# Swapping side chains on a nanobody against an Enterococcus head-tail adaptor

The target is a head-tail adaptor protein from Enterococcus, or possibly one domain of it. The modelled site spans a short helix and the loops and strands beside it.

Target sequence: MAISRTGKLNKRLEFLVKKKVGTGPNGTDKFEYVPEFKSWFAYKQKLINQIVEENGGVLENTQTIILRQHQKKQPQLDWLVRINGIKYSIVKMNPDINPNGFLVIFIKAVA

Starting nanobody (VHH) sequence: EVQLVESGGGLVQPGRSLTLSCAASGSINSKYMMGWYRQAPGKQRELVAAIDEDGIKYADSVKGRFTISRDNAKNSIYLQMNSLRPEDTALYYCARRKSYFSSELYWGQGTQVTVSS

A model of the two together, with the target as the first chain:
């Protein structure tokens, strides 16, 4: 079994989804990001080739995490990821062609 | 914060050699990738050579002519440029990785290399 340089999936994250949580005085919907489910992940180290390819592009300021492909629900780009209380937006997701591979997610801290 | 100071640029004739140096200072992790990029007028900045603990990468256009090296004790990298050509004319920037998980780089101010008769 080949595992990435980051080793085993031993860190915990929480997916957050946007859900209607009420209605304001004008009948305008109120939305909040609420927990959907938790998953195990690991950070993936970026290598020279990735640093070179990503510099100056949309992925430059992202961190890379990996998860198992089988998740309780398929994550969506408009979800957030919460790690140790910090929220991250999802910039890109790359499923592996190999069904036994890993789901790669590029995340960026929400300001 | 990391500061990068390049030196060694200049005007040289085709076929000659130059050595560029870059010293890094500040909050330094000696294992982080460092590298050389260059930008000619009207072109995008491009990789020349990069080095980290796992290896070295060169742009195809400089393989066999340029050599990157690193002195971890001095937090410095060097670029030996041999057999220089007019198309190597550019502003050469030193770069260093900001963090372990990011593709963000610190950049120096650059040193000009001009290859001309």
């Amino acid at each position: 079994m080949a595992i990435s340089r980051t080793g085993k999936l031993n860190k915990r994250l929480e997916f957050l989804v946007k859900k209607k949580v009420g209605t304001g005085p004008n009948g305008t919907d109120k939305f909040e990001y609420v927990p959907e489910f938790k998953s195990w992940f690991a950070y993936k180290q970026k290598l020279i080739n990735q640093i070179v390819e990503e510099n100056g592009g949309v992925l430059e300021n992202t961190q890379t995490i990996i998860l198992r492909q089988h998740q309780k629900k398929q994550p969506q780009l408009d979800w957030l990821v919460r790690i140790n209380g910090i929220k991250y937006s999802i910039v890109k997701m790359n499923p592996d062609i190999n069904p036994n591979g890993f789901l790669v997610i590029f995340i960026k801290a929400v300001a | 914060e990391v500061q990068l100071v390049e030196s060694g640029g200049g005007l040289v004739q085709p076929g000659r050699s130059l050595t560029l140096s870059c010293a890094a200072s500040g909050s330094i992790n000696s294992k982080y990738m460092m590298g050389w990029y260059r930008q000619a007028p009207g072109k995008q900045r491009e990789l020349v050579a990069a080095i980290d603990e796992d290896g070295i990468k060169y742009a195809d256009s400089v393989k066999g002519r340029f050599t990157i090296s690193r002195d971890n004790a001095k937090n410095s990298i060097y670029l030996q440029m041999n057999s220089l050509r007019p198309e190597d004319t550019a502003l050469y920037y030193c770069a260093r990785r900001k963090s372990y998980f990011s593709s963000e780089l610190y950049w120096g101010q650059g040193t000009q290399v001009t290859v001309s008769s």

All structures and binding effects here are computed, not measured. Numbering runs sequentially along each chain and follows no antibody scheme.

At the start, binder M33 in the first binding loop (CDR1), L47 in the framework, and D52 and K57 in CDR2 meet the target helix. CDR3 reaches both the helix and its surroundings. Each trial makes one swap in the current lead, the best design so far, and is compared with it.

## Trial 1: F101→L

Binder F101, in CDR3, rests against target Y43 and K44. With F101→L, predicted affinity rises, and the variant becomes the current lead.

Leucine keeps target Y43 and trades K44 for Q63. Nearby, binder S102 picks up target N61, while binder R97 and Y100 stop packing against target K46 and Q45, respectively. The smaller hydrophobic side chain may let the loop settle more comfortably.

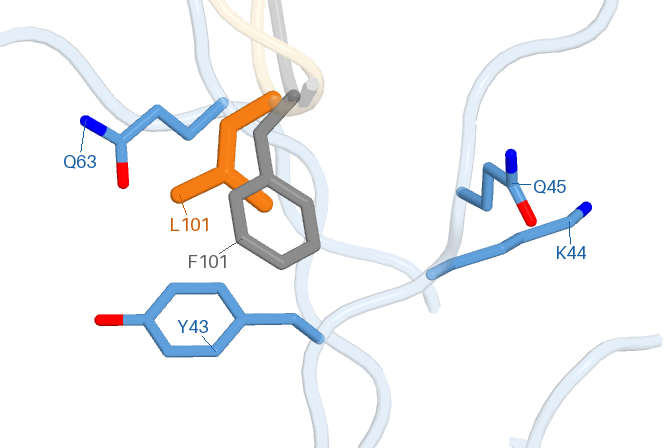
F101→L, with the old side chain in gray, the new one in orange, and target Y43, K44, Q45 and Q63 in blue. Dashes in these pictures mark polar contacts in a single prediction; some don't hold up in repeat predictions, and the text doesn't count them.

## Trial 2: S103→T

Binder S103, in CDR3, touches target I51, E54 and E60, and hydrogen-bonds to E54, with backbone hydrogen bonds linking it to N55 and E60. The predicted grip of the S103→T variant loosens sharply, so serine stays.

No reliable bound pose emerges. Threonine retains the hydroxyl but adds a methyl group, which suggests there is little spare room here.

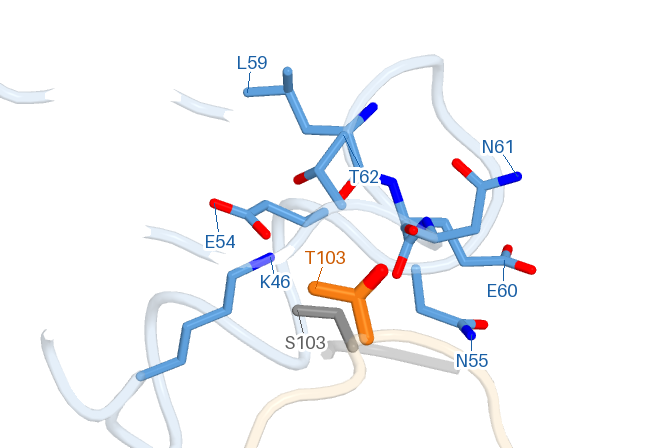
S103→T laid onto the earlier design's pose, near target E54, N55 and E60.

## Trial 3: D52→Y

Binder D52, in CDR2, lies against I48 of the target helix. The complex bearing D52→Y is predicted to be far looser than with the current lead, and the swap is dropped.

The variant cannot be placed with confidence. A large aromatic ring may simply not fit where the short aspartate meets the helix.

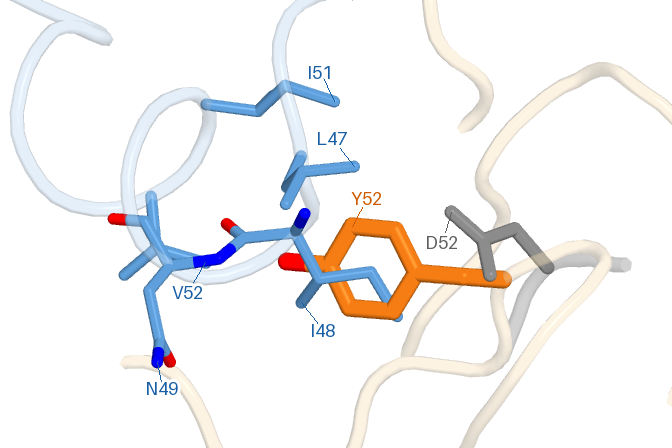
D52→Y laid onto the earlier design's pose, near target I48, N49 and I51.

## Trial 4: K57→L

Binder K57, also in CDR2, leans on target I48 and hydrogen-bonds to N49. After K57→L, computed affinity holds steady, and the current lead keeps lysine.

Leucine touches target I48, N49 and V52, while binder S102 loses target N61. Added nonpolar contact plausibly offsets that loss and the missing hydrogen bond, so a positive charge seems optional here.

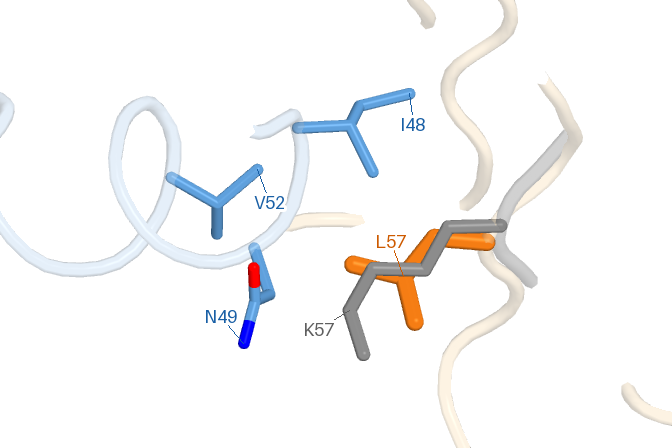
K57→L beside target I48, N49 and V52.

## Trial 5: R97→Y

Binder R97, in CDR3, sits against target I51 and donates a hydrogen bond to the backbone of K46. The modelled grip of the R97→Y variant weakens greatly, and arginine remains.

There is no dependable pose to inspect. A rigid ring probably cannot follow the path that arginine's long, flexible side chain takes beside the helix.

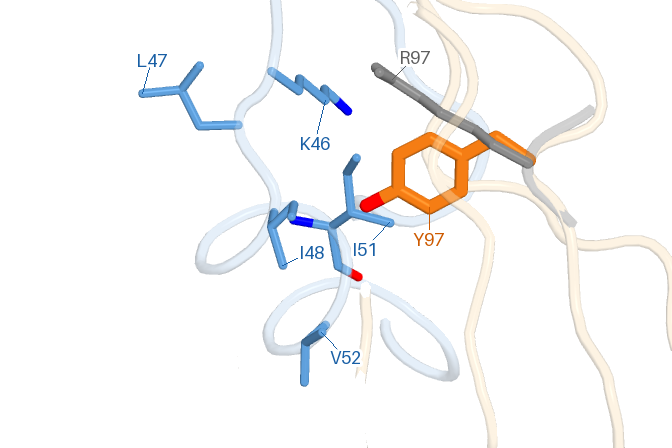
R97→Y laid onto the earlier design's pose, near target K46, I48 and I51.

## Trial 6: K57→N

Asparagine replaces binder K57, the CDR2 partner of target I48 and N49. The K57→N complex is expected to be much looser than with the current lead, so it is set aside.

Its binding arrangement is uncertain. Since leucine is tolerated, lost charge is an unlikely explanation. Lysine and leucine both offer target I48 a stretch of hydrocarbon that short, polar asparagine lacks, and that may be what matters.

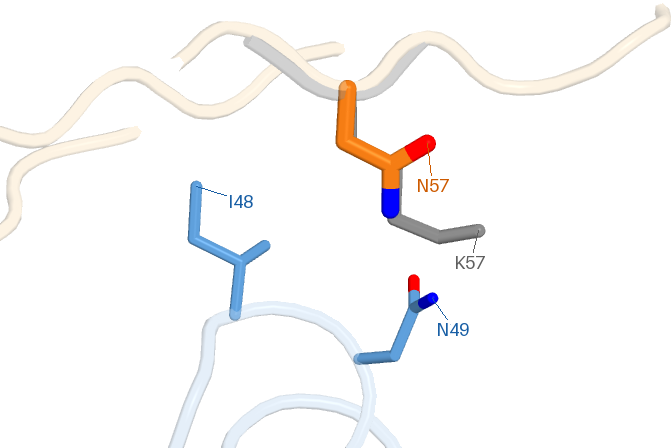
K57→N laid onto the earlier design's pose, with target I48 and N49.

## Trial 7: L105→H

Binder L105, in CDR3, contacts target N55 just beyond the helix. With L105→H, predicted affinity falls steeply, and leucine is retained.

The prediction settles on no convincing pose. Histidine is more polar than leucine and may be harder to bury at this spot, even next to a polar target residue.

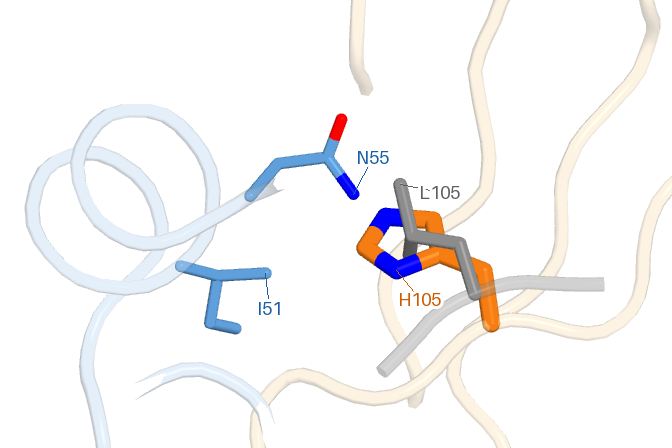
L105→H with target I51 and N55.

## Trial 8: E53→N

Binder E53, in CDR2, forms a salt bridge with target R5 in the starting design but has no stable partner in the current lead. The predicted grip of the E53→N variant neither tightens nor loosens, and the swap is not carried forward.

Asparagine finds no lasting contact either, so this position probably contributes little.

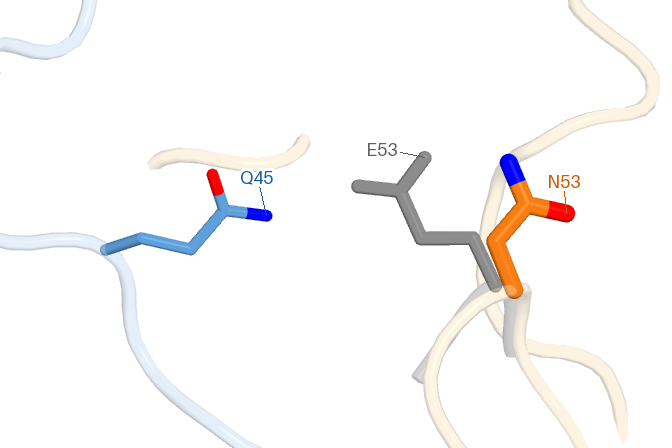
E53→N with target Q45.

## Trial 9: R97→F

Phenylalanine takes the place of binder R97, which reaches target I51 and the K46 backbone. The complex bearing R97→F is computed to be far looser, leaving the current lead unchanged.

No trustworthy pose results. Phenylalanine fares like tyrosine without having its hydroxyl, which points to the ring itself or the loss of arginine as the trouble.

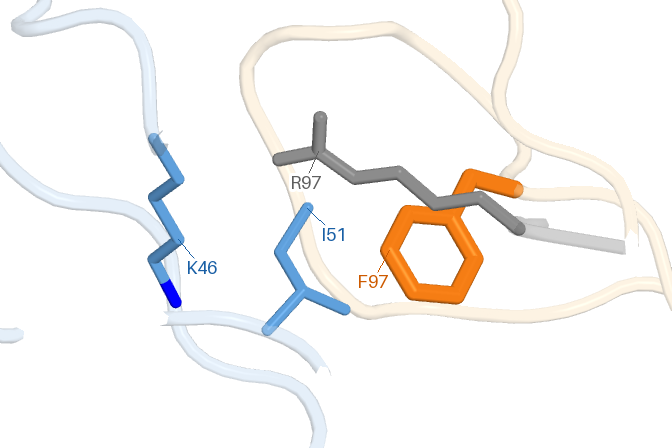
R97→F with target K46 and I51.

## Trial 10: R97→K

Lysine puts a different positive group at binder R97, beside target K46 and I51. With R97→K, predicted affinity drops a long way, so arginine stays.

The bound geometry is unresolved, but charge alone appears insufficient. Arginine's extra reach and flat guanidinium group may matter for meeting the target or for supporting the shape of CDR3.

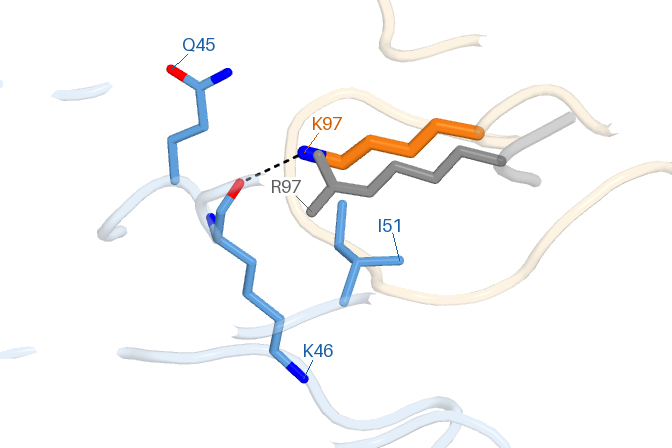
R97→K with target Q45, K46 and I51.

## Trial 11: S103→V

Valine replaces binder S103 amid its hydrogen bonds to target E54, N55 and E60. The computed grip of the S103→V variant slackens severely, and the swap is discarded.

New contacts cannot be read reliably. Valine branches like threonine and has no hydroxyl, so it probably crowds the site while giving up the bond to target E54.

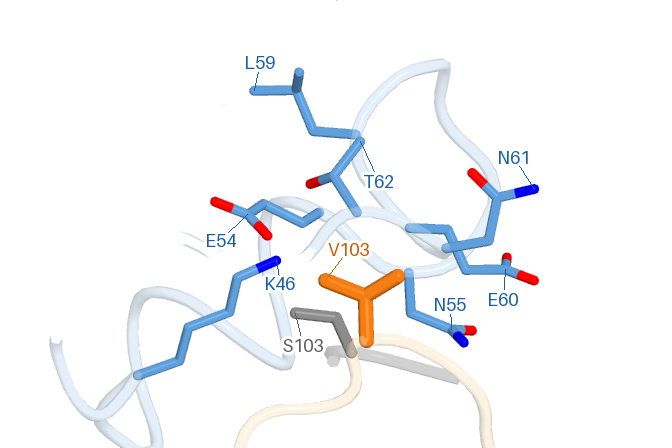
S103→V laid onto the earlier design's pose, near target E54, N55 and E60.

## Trial 12: S103→Y

Binder S103, nestled among target I51, E54 and E60, becomes tyrosine. The S103→Y complex is predicted to be much looser than with the current lead, which keeps serine.

No credible pose is found. Tyrosine carries its hydroxyl at the far end of a bulky ring. Like threonine and valine, it is larger than serine, making size the simplest shared explanation.

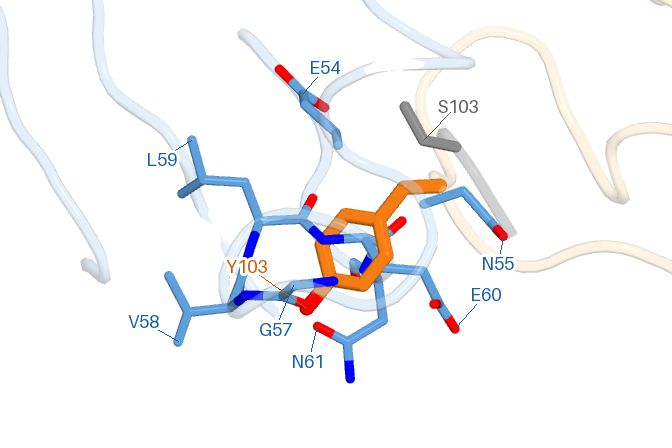
S103→Y laid onto the earlier design's pose, near target E54, N55, L59 and E60.

## Trial 13: S102→D

Binder S102, in CDR3, touches N61 in a target loop. After S102→D, modelled affinity falls heavily, and the swap is left behind.

The variant has no well-defined placement. Charge repulsion is a plausible cause, since aspartate adds an acid near target E60 and binder E104, which are both negative already.

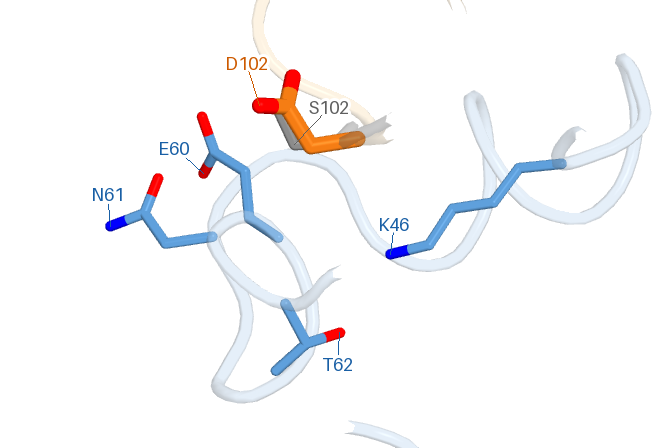
S102→D with target K46, E60, N61 and T62.

## Trial 14: Y100→A

Binder Y100, in CDR3, only grazes target K46 in the current lead. The predicted grip of the Y100→A variant tightens, and the current lead now carries Y100→A + F101→L.

Alanine makes no persistent target contact, so the contacts do not explain the gain. Removing a large, underused ring might help the rest of the loop to seat.

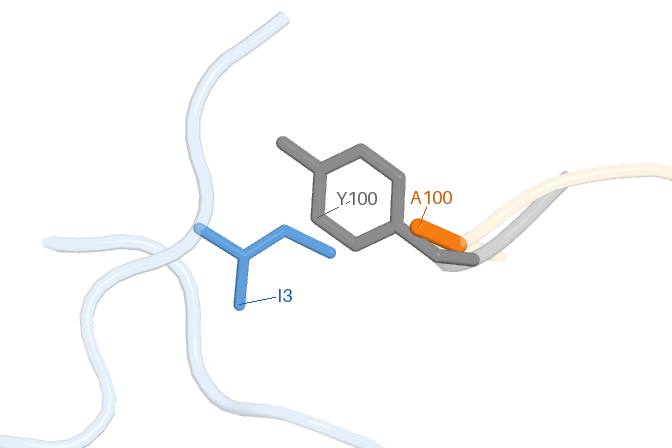
Y100→A with target I3.

## Trial 15: L101→P

Binder L101 lies against Y43 and Q63 on the target's strands. The complex bearing L101→P is expected to be far looser than with the current lead, so leucine stays.

The pose is too uncertain to interpret. Proline restricts the backbone and lacks an amide hydrogen, so it may distort CDR3 as well as removing leucine's reach.

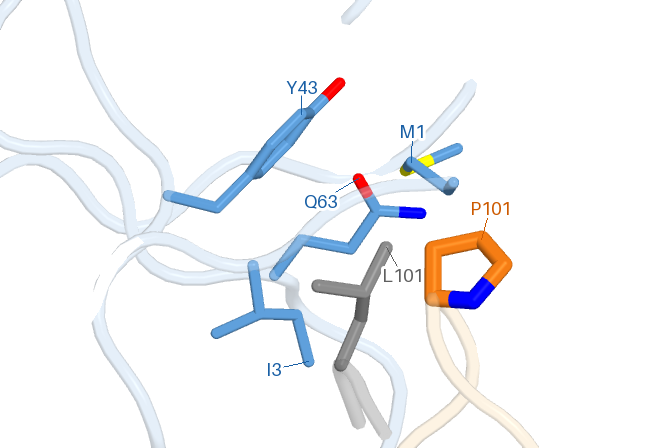
L101→P laid onto the earlier design's pose, with target M1, I3, Y43 and Q63.

## Trial 16: S102→T

Threonine replaces binder S102, which rests on target N61. With S102→T, predicted affinity rises, and the swap joins the current lead.

Threonine touches both N61 and T62 of the target. Its extra methyl group probably fills space without the charge that aspartate brings. Meanwhile, binder R97 loses its hydrogen bond to the target K46 backbone, suggesting that this bond alone does not explain the preference for arginine.

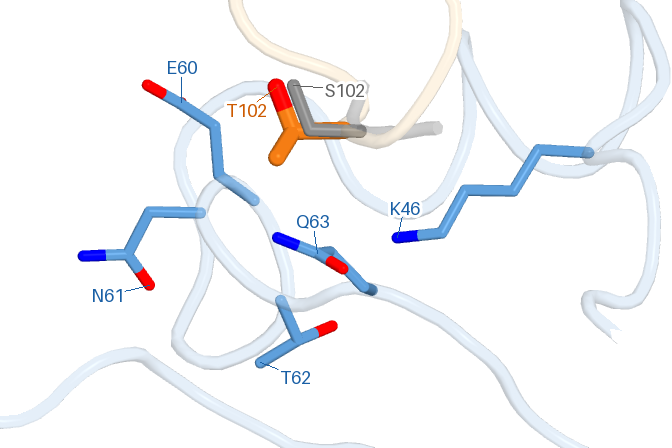
S102→T with target E60, N61, T62 and Q63.

## Trial 17: L105→Y

Binder L105, next to target N55, becomes tyrosine. The modelled grip of the L105→Y variant is about unchanged, and the current lead keeps leucine.

Tyrosine holds target N55 and adds I51, while binder S103 gains packing against target E54, all without a clear benefit. The position can evidently take a ring, so histidine's poor showing more likely reflects its polarity than its size.

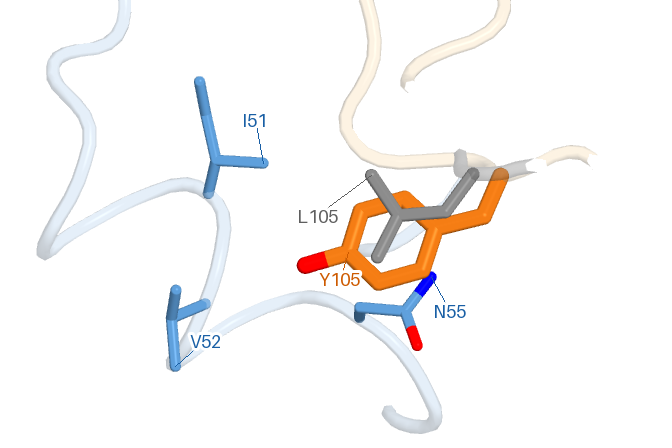
L105→Y with target I51, V52 and N55.

## Trial 18: R97→D

Aspartate reverses the charge of binder R97, which now contacts only target I51. The R97→D complex is predicted to be far looser than with the current lead, and the swap is not kept.

The binder adopts a different pose, with D97 forming salt bridges to target R12 and K38. These lie outside the original site, so they probably signal that the short acid cannot support the earlier arrangement.

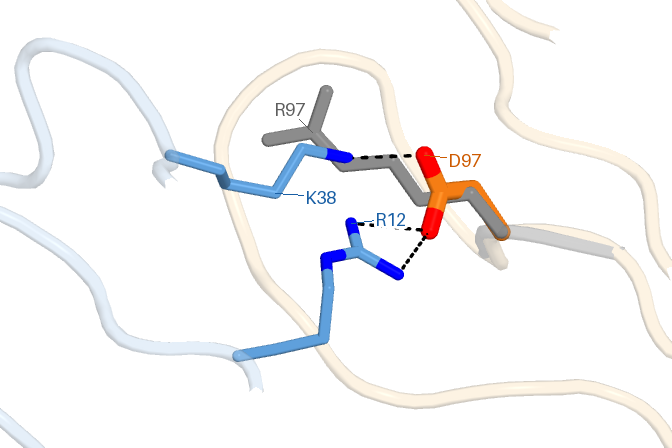
R97→D with the old binder laid onto the new pose, beside target R12 and K38.

## The resulting design: Y100→A + F101→L + S102→T

The best design in the series comes from trial 16 and carries three adjacent CDR3 swaps. It is predicted to bind far better than the start, with moderate confidence in the modelled interface.

Final sequence: EVQLVESGGGLVQPGRSLTLSCAASGSINSKYMMGWYRQAPGKQRELVAAIDEDGIKYADSVKGRFTISRDNAKNSIYLQMNSLRPEDTALYYCARRKSALTSELYWGQGTQVTVSS

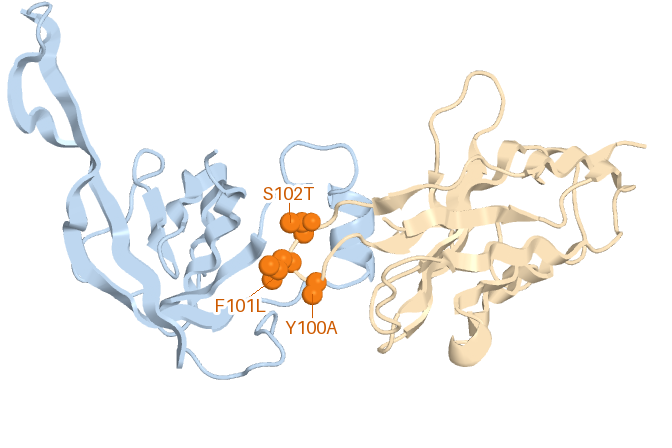
The whole final complex, with the target in pale blue, the binder in pale orange, and the side chains that differ from the start as orange spheres.

## What this target wants from a binder

The predictions favor covering the helix's nonpolar face, formed by target I48, I51 and V52, with binder M33, L47, D52, K57 and R97. Position 97 prefers arginine over lysine, aspartate and both aromatics tried. Position 57 seems to need hydrocarbon contact, from lysine or leucine, and position 52 favors compact aspartate over tyrosine.

Along the neighboring target loop and strand, the predictions favor a closely fitted CDR3: small alanine at 100, leucine at 101 against target Q63, and threonine at 102 against target N61 and T62. Serine is strongly preferred at 103, where it links to target E54, N55 and E60. Position 105 accepts leucine or tyrosine against target N55. The final model also pairs binder D54 with target R5 and leaves binder E104 near the like-charged target E60, though no trial tests either position.

The swaps to avoid, by these predictions, are those that replace R97, enlarge S103, or put tyrosine at 52, asparagine at 57, proline at 101, aspartate at 102 or histidine at 105. Even a conservative swap depends on its surroundings: serine to threonine improves predicted binding at 102 and sharply weakens it at 103.